Scientist: The binder covers a mostly helical surface of a phage protein from Acetobacteraceae, where hydrophobic side chains lie beside acidic ones.

The target sequence is MSNIPDSITLDDGRKLTLRELDPGDQLDLIEAAGSAMNSEAAGAWMGYAQMIASVTAIDDVPEQMPITKEEIKKLARKLGNAGVLAVQRTLYPEKQKEPGVADGSLSEEAATAKN

The starting design, a 72-residue minibinder, is NSSSSSSSMSEAQFNFVRNLIRNILELIKRSTKDPKEQRRYARRLESIVRRLWSYNKEVQRRLIRIIKRFLQ

Structure prediction before any mutation:
């Protein structure tokens, strides 16, 4: 992910602080995935986790780096649909993933169906 | 549960993991110029691979070879 903004403001007024994940963050996410790394869901899980973990603050209140599946889900719930979609649009601005995949995971096939 | 399934992994799954590891190694190189820090990150990645694929020594060996080649 290159050229992501330092922050975005949601329609509801919340400010999300974003950052690019460093190598330590990426390694933390692989550890959190655990056995999922040996499944066909590994790519979807890693893409989702990377997206959620990119949020480092909400309204300037720091969020801890989520290092477990449950922590990732908890942060995703805190962001809500509006927050997750805003982050997704910011990190993947031209991708449309709804055809055939609805769980917010990465899917190459759905990304090319619109254009 | 089943330690006897240590050699099963699809080629597509392996290719994804291999590419992920290559991408992280590239990120390490872009994130720091200090070879000492690069080796620290790469060694942590190696440790994770040994843990996650302790049941599958062929996958483990293949992935560790990629990491060690980067350290060269």
């Amino acid at each position: 992910m290159s050229n992501i903004p330092d922050s975005i403001t949601l329609d509801d007024g919340r400010k999300l602080t974003l950052r690019e994940l460093d190598p330590g963050d990426q390694l933390d996410l692989i550890e959190a995935a655990g056995s999922a790394m040996n499944s066909e869901a590994a790519g979807a899980w890693m893409g989702y986790a990377q997206m959620i973990a990119s949020v480092t603050a909400i309204d300037d209140v720091p969020e801890q780096m989520p290092i477990t599946k449950e922590e990732i889900k908890k942060l995703a719930r805190k962001l809500g649909n509006a927050g997750v979609l805003a982050v997704q649009r910011t990190l993947y601005p031209e991708k449309q993933k709804e055809p055939g995949v609805a769980d917010g995971s990465l899917s190459e096939e759905a990304a090319t169906a619109k254009n | 549960n089943s330690s006897s399934s240590s050699s099963s992994m699809s080629e597509a799954q392996f290719n994804f993991v291999r590419n992920l590891i290559r991408n992280i190694l590239e990120l390490i190189k872009r994130s720091t110029k200090d070879p000492k820090e690069q080796r620290r990150y790469a060694r942590r990645l190696e440790s994770i691979v040994r843990r996650l694929w302790s049941y599958n020594k062929e996958v483990q060996r293949r992935l560790i070879r990629i990491i060690k080649r980067f350290l060269q």

Colleague: Two binder helices face that surface. Every structure and effect on binding here comes from computation, not experiment.

Scientist: The first trial is S8N/Y41F. The binder's Ser8 has no lasting target contact, and Tyr41 rests on the target's Pro23. Would this variant hurt the binder's grip?

Colleague: No, predicted binding holds steady, so the start remains the running best. Asn8 stays free and Phe41 still meets Pro23, suggesting that the ring matters more than its hydroxyl.

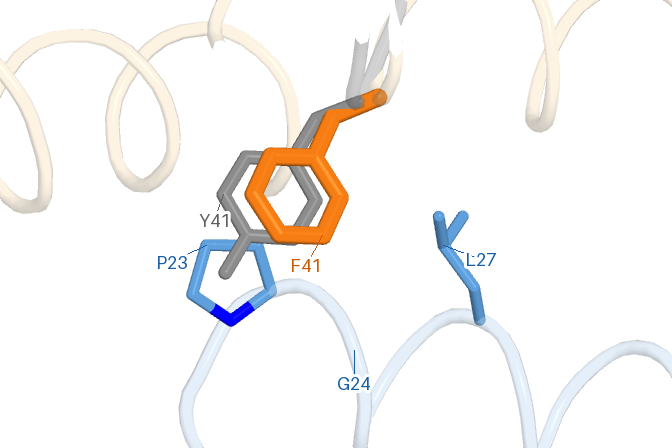
Y41F near the target's Pro23, Gly24 and Leu27, with old side chains gray, new ones orange and target residues blue. In every panel, a dashed line is a polar contact in that particular model; only those that persist from model to model count as bonds in the text.

Scientist: The binder's Phe16 covers the target's Ala42, Gly43 and Met46, while Val17 grazes Met37. Suppose F16V/V17Y were present. Would it be a poorer binder?

Colleague: Yes, the prediction is poorer. Tyr17 lies against Met37 and Ala42 and hydrogen-bonds to the Met37 backbone, and binder Leu52 gains target Ile30. But Val16 only brushes Ala42 and Gly43. Those gains may not repay the lost aromatic cover.

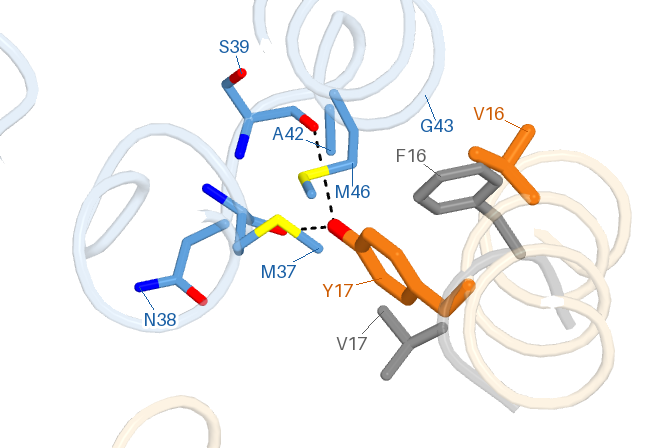
F16V/V17Y beside the target's Met37, Ala42, Gly43 and Met46.

Scientist: Rate Q13E/I48K. The binder's Gln13 touches the target's Glu40, and Ile48 sits against Leu27 and Glu31.

Colleague: Most likely very harmful, with no reliable bound arrangement predicted. Glu13 might repel Glu40, and Lys48 might bring charge onto hydrophobic Leu27. Either could be responsible.

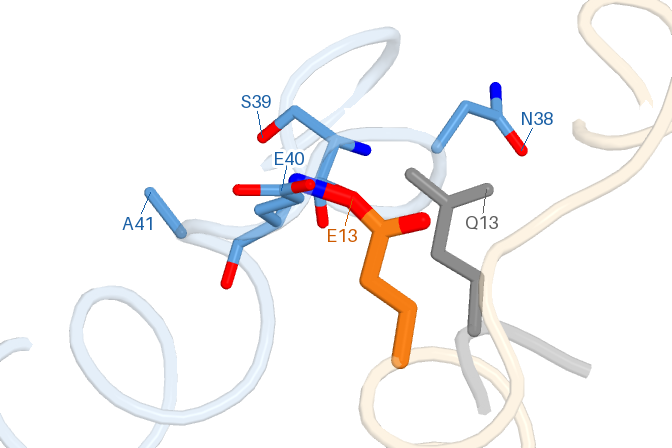
Q13E near the target's Asn38, Ser39 and Glu40.

Scientist: Should S8A/R44L go into affinity maturation? The binder's Ser8 is free, while Arg44 leans on the target's Leu27 and forms salt bridges with Asp28 and Glu31.

Colleague: No, it seems to undermine predicted binding. Ala8 touches nothing steadily. Leu44 keeps Leu27 but cannot form salt bridges, and binder Ile48 loses Glu31. The missing charge pairing is the likely cost.

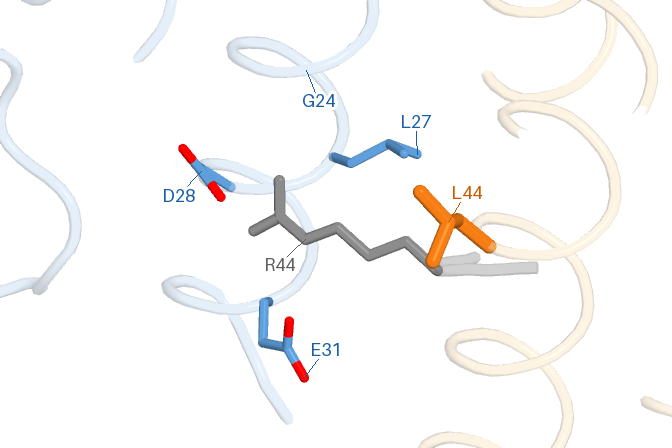
R44L opposite the target's Leu27, Asp28 and Glu31.

Scientist: Would L27F/R44K weaken the grip? The binder's own Leu27 touches the target's Pro23, and Arg44 has those two salt bridges.

Colleague: Yes, severely in the prediction. Phe27 reaches Asp22, Pro23 and Gln26, but Lys44 bridges only to Asp28, while still touching target Leu27. Binder Leu20 loses Ile30, and Ile24 loses Gln26. The larger ring may displace the helix, and lysine may span two acids less well than arginine's broad tip.

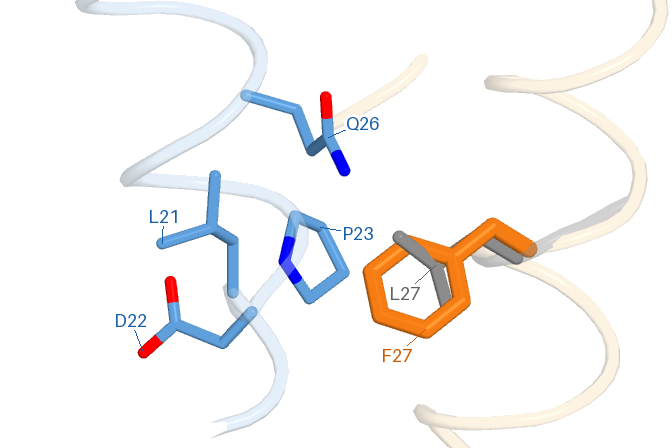
L27F by the target's Asp22, Pro23 and Gln26, with the old binder overlaid on the new pose.

Scientist: The binder's Leu20 contacts the target's Ile30 and Met46, and Ile24 contacts Gln26 and Ile30. With L20H/I24Y, would it become a poorer binder?

Colleague: Yes, a much poorer one is predicted. His20 retains only Ile30. Tyr24 leaves Ile30 to lie along Pro23, Gln26 and Leu27, hydrogen-bonding to the Pro23 backbone. Trading away snug hydrophobic packing probably costs more than that bond returns.

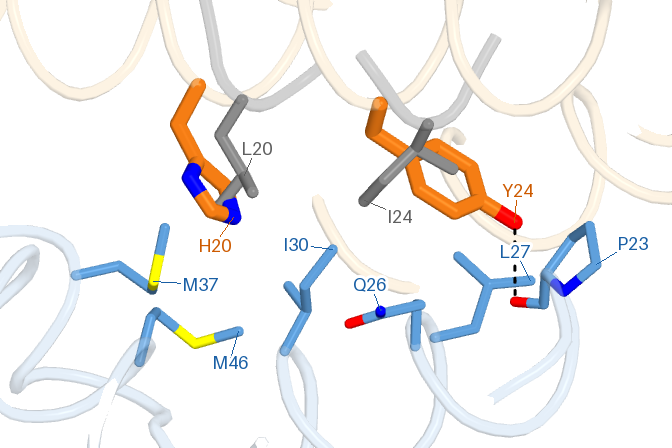
L20H/I24Y among the target's Pro23, Gln26, Leu27, Ile30 and Met46.

Scientist: How would you rate L20W/L45K? The binder's Leu20 sits on that Ile30 and Met46 patch, and Leu45 touches the target's Leu27.

Colleague: Strongly harmful, most likely, since the prediction finds no convincing way to dock it. Tryptophan may be too bulky, and lysine may bury a charge, but this pairing cannot separate them.

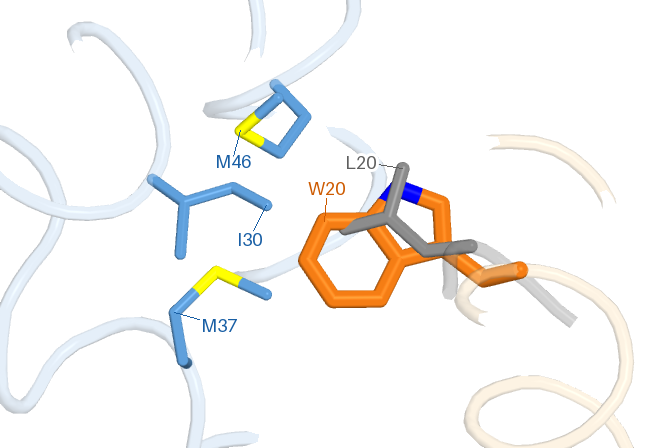
L20W near the target's Ile30, Met37 and Met46, with the variant overlaid on the earlier design's pose.

Scientist: Does Y41F/R44P belong in affinity maturation? The binder's Tyr41 meets the target's Pro23, and Arg44 engages Leu27, Asp28 and Glu31.

Colleague: No, predicted binding falls sharply, and no trustworthy complex emerges. Y41F was tolerated earlier, so suspicion falls on proline, which removes the charge and can disrupt the second helix.

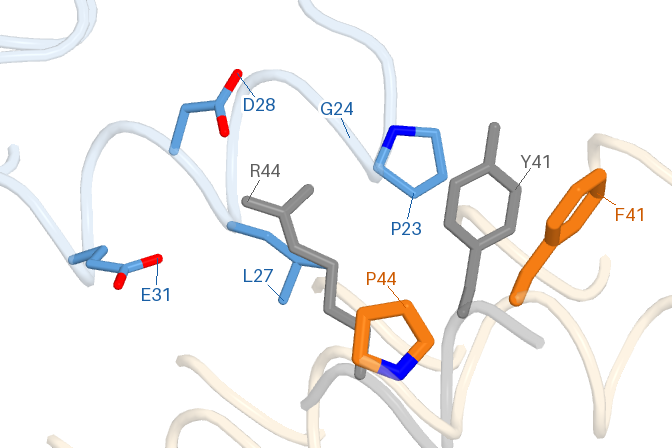
Y41F/R44P near the target's Pro23, Leu27, Asp28 and Glu31.

Scientist: Would Q13L/F16Y hurt the grip? The binder's Gln13 lies against the target's Glu40, and Phe16 against Ala42, Gly43 and Met46.

Colleague: No, it is predicted to improve it, and this becomes the running best. Leu13 settles on Asn38 and Ser39, while Tyr16 keeps all three of phenylalanine's partners. Leucine may fit this loop better while the ring preserves its cover, though neither substitution can claim the gain alone.

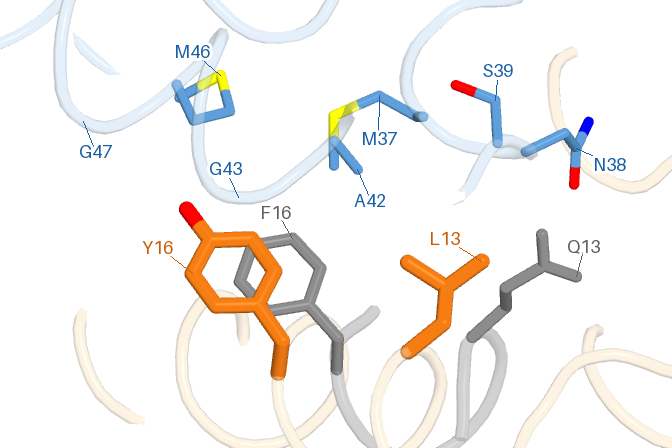
Q13L/F16Y beside the target's Asn38, Ser39, Ala42, Gly43 and Met46.

Scientist: Suppose we add E11R/S31Y to that. The binder's Glu11 has no steady partner, and Ser31 touches the target's Pro23. Is the result a poorer binder?

Colleague: No, a better one by prediction, so both substitutions join the running best. Tyr31 covers Asp22 as well as Pro23, plausibly because a ring offers more packing surface. Arg11 makes no lasting contact, although its charge could suit this acidic surface from a distance.

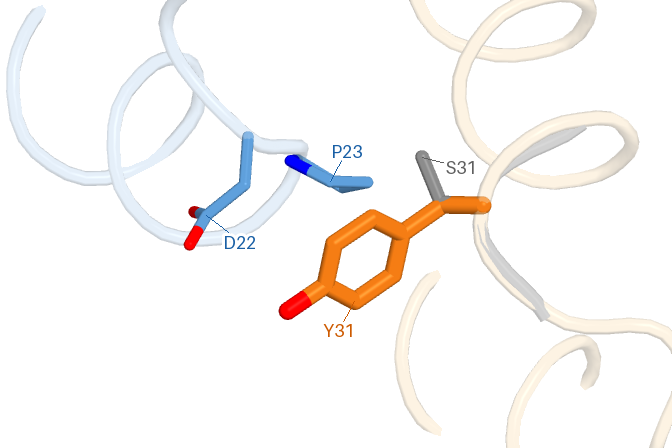
S31Y by the target's Asp22 and Pro23, with the old binder overlaid on the new pose.

Scientist: Rate S10T/L52Y. In the running best, Ser10 hydrogen-bonds to the target's Glu40. Binder Leu52 touches Gly34 and Met37 and has a backbone hydrogen bond with Asn38.

Colleague: Very harmful, according to the prediction. Thr10 loses Glu40. Tyr52 contacts Ile30, Gly34 and Met37 and hydrogen-bonds to the backbone of Ile30 and Glu31, but the Asn38 bond disappears. The ring may be too large here, and the lost Glu40 bond may contribute.

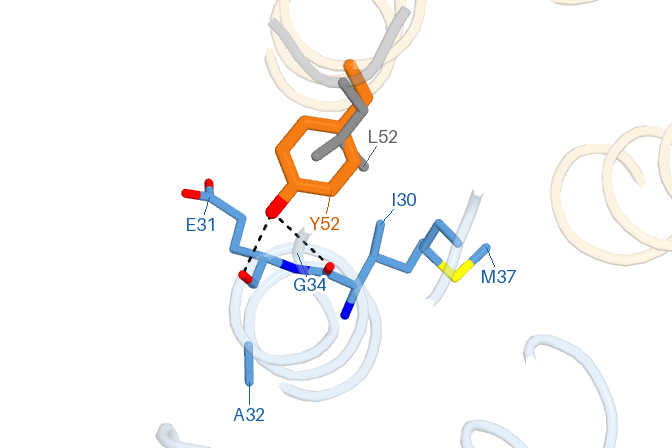
L52Y near the target's Ile30, Glu31, Gly34 and Met37.

Scientist: Should K29P/P35R go into maturation? Neither Lys29 nor Pro35 of the binder steadily touches the target.

Colleague: It is optional, as predicted binding seems unaffected, and the running best stands. Neither new residue makes contact. Binder Ile24 swaps Ile30 for target Leu27, Tyr41 gains Gly24, and Tyr55 gains Asn38. The contacts don't explain why a proline within the first helix is tolerated.

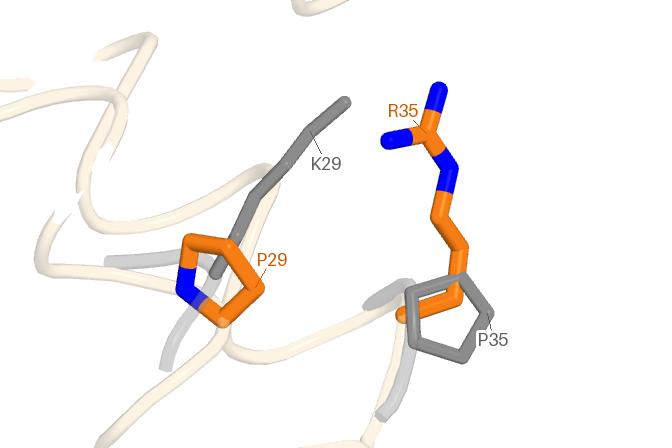
K29P/P35R, with no target residue close enough to draw.

Scientist: Would L45Y/R51D loosen the binder's hold? Its Leu45 touches the target's Leu27, and Arg51 forms a salt bridge with Glu31.

Colleague: Yes, a large loss is predicted. Tyr45 keeps Leu27 and adds Ile30, but Asp51 has no stable partner. An acid near Glu31 probably replaces attraction with repulsion, though crowding by tyrosine is also possible.

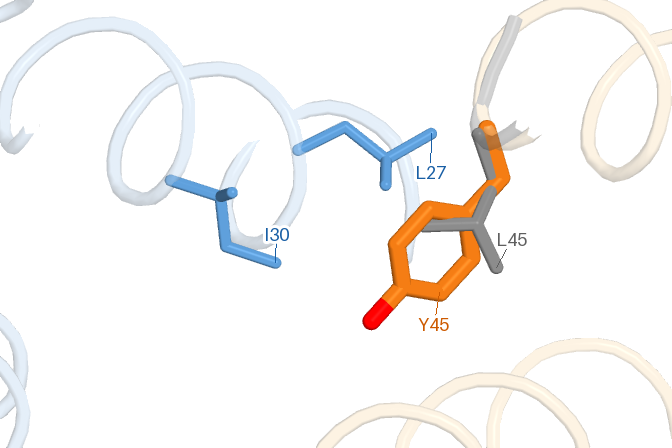
L45Y beside the target's Leu27 and Ile30.

Scientist: Take P35R/L52I. The binder's Pro35 is free, and Leu52 meets the target's Gly34, Met37 and Asn38. Would binding be poorer?

Colleague: No, it is expected to be about as good, leaving the running best unchanged. Arg35 stays clear of the target. Ile52 keeps Gly34 and Met37 and adds Ile30, without the Asn38 bond. That bond therefore looks dispensable, and size or the Ser10 substitution better explains the loss with S10T/L52Y.

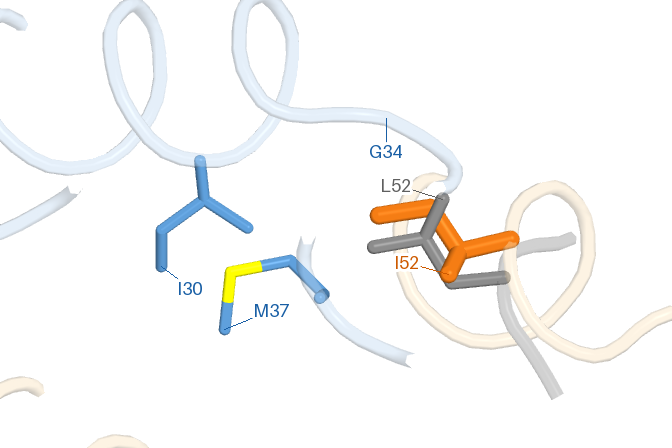
L52I near the target's Ile30, Gly34 and Met37.

Scientist: What rating does S3A/I48L get? The binder's Ser3 has no steady contact, and Ile48 rests on the target's Leu27 and Glu31.

Colleague: Most likely neutral by prediction, so it is not carried forward. Ala3 remains free, and Leu48 keeps both partners while adding Ile30. Either branched hydrophobic side chain seems to serve.

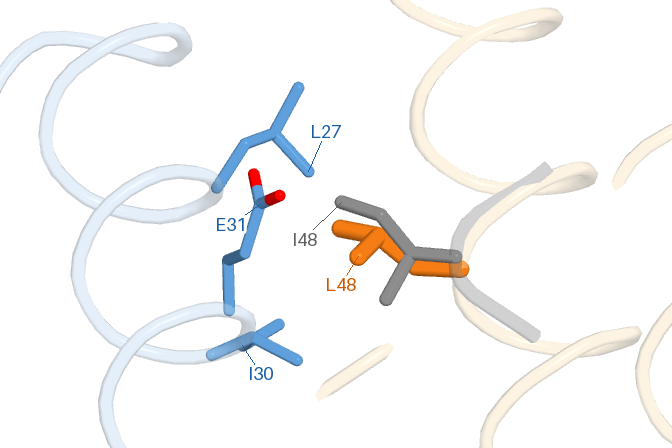
I48L against the target's Leu27, Ile30 and Glu31.

Scientist: Should S10A/L27R enter maturation? The binder's Ser10 bonds to the target's Glu40, and its Leu27 now touches Asp22 and Pro23.

Colleague: No, it appears to undermine predicted binding badly. Ala10 loses Glu40. Arg27 forms a salt bridge with Glu20, hydrogen-bonds to the Leu21 backbone and touches Gln26, but leaves Asp22 and Pro23. Binder Met9 gains Glu40 and Tyr41 gains Gly24, while Leu20 loses Met46 and Ile24 loses Gln26. As with phenylalanine, a larger residue here may disturb neighboring packing, although the Ser10 loss could also matter.

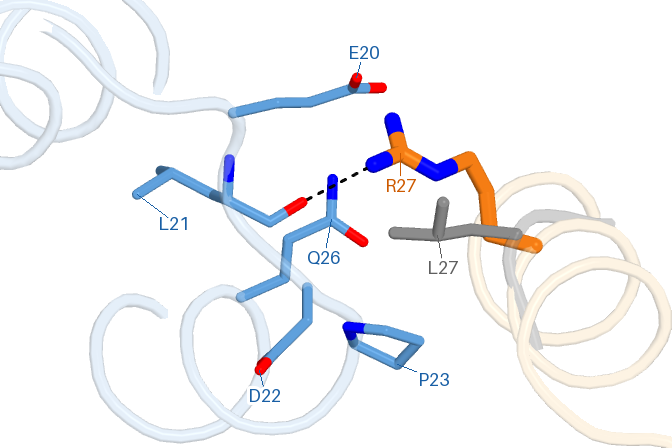
L27R near the target's Glu20, Leu21, Pro23 and Gln26.

Scientist: Which design comes out best overall?

Colleague: The one carrying E11R/Q13L/F16Y/S31Y, which has a confidently modelled interface and better predicted binding than the start.

Its sequence is NSSSSSSSMSRALFNYVRNLIRNILELIKRYTKDPKEQRRYARRLESIVRRLWSYNKEVQRRLIRIIKRFLQ

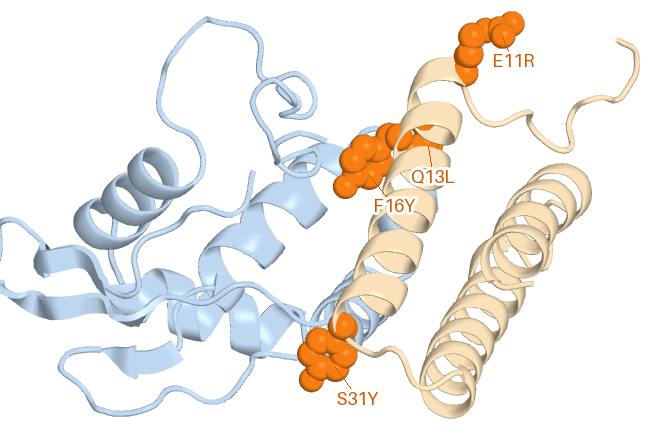
The whole final complex, with the target pale blue, the binder pale orange and side chains that differ from the start as orange spheres.

Scientist: What does this target want from a binder?

Colleague: The predictions favor a compact hydrophobic center, with binder Leu20 and Ile24 on the target's Ile30, Leu45 and isoleucine or leucine at 48 on its Leu27, and leucine or isoleucine at 52 on Gly34 and Met37, beside binder Trp53. Binder Arg44 and Arg51 supply the positive charge for Asp28 and Glu31.

At one end, they favor binder Leu27 and Ile28 with rings at 31 and 41 around the target's Pro23. At the other, they favor a ring at 16 over Ala42 and Gly43, Leu13 against Asn38 and Ser39, and Ser10 bonded to Glu40.

They argue against bulk or charge in the center, larger residues at binder position 27, acids facing the target's acids, and replacing Arg44. Because the substitutions came in pairs, these preferences remain inferences, but added contacts repeatedly fail to rescue predicted binding when established packing or salt bridges are lost.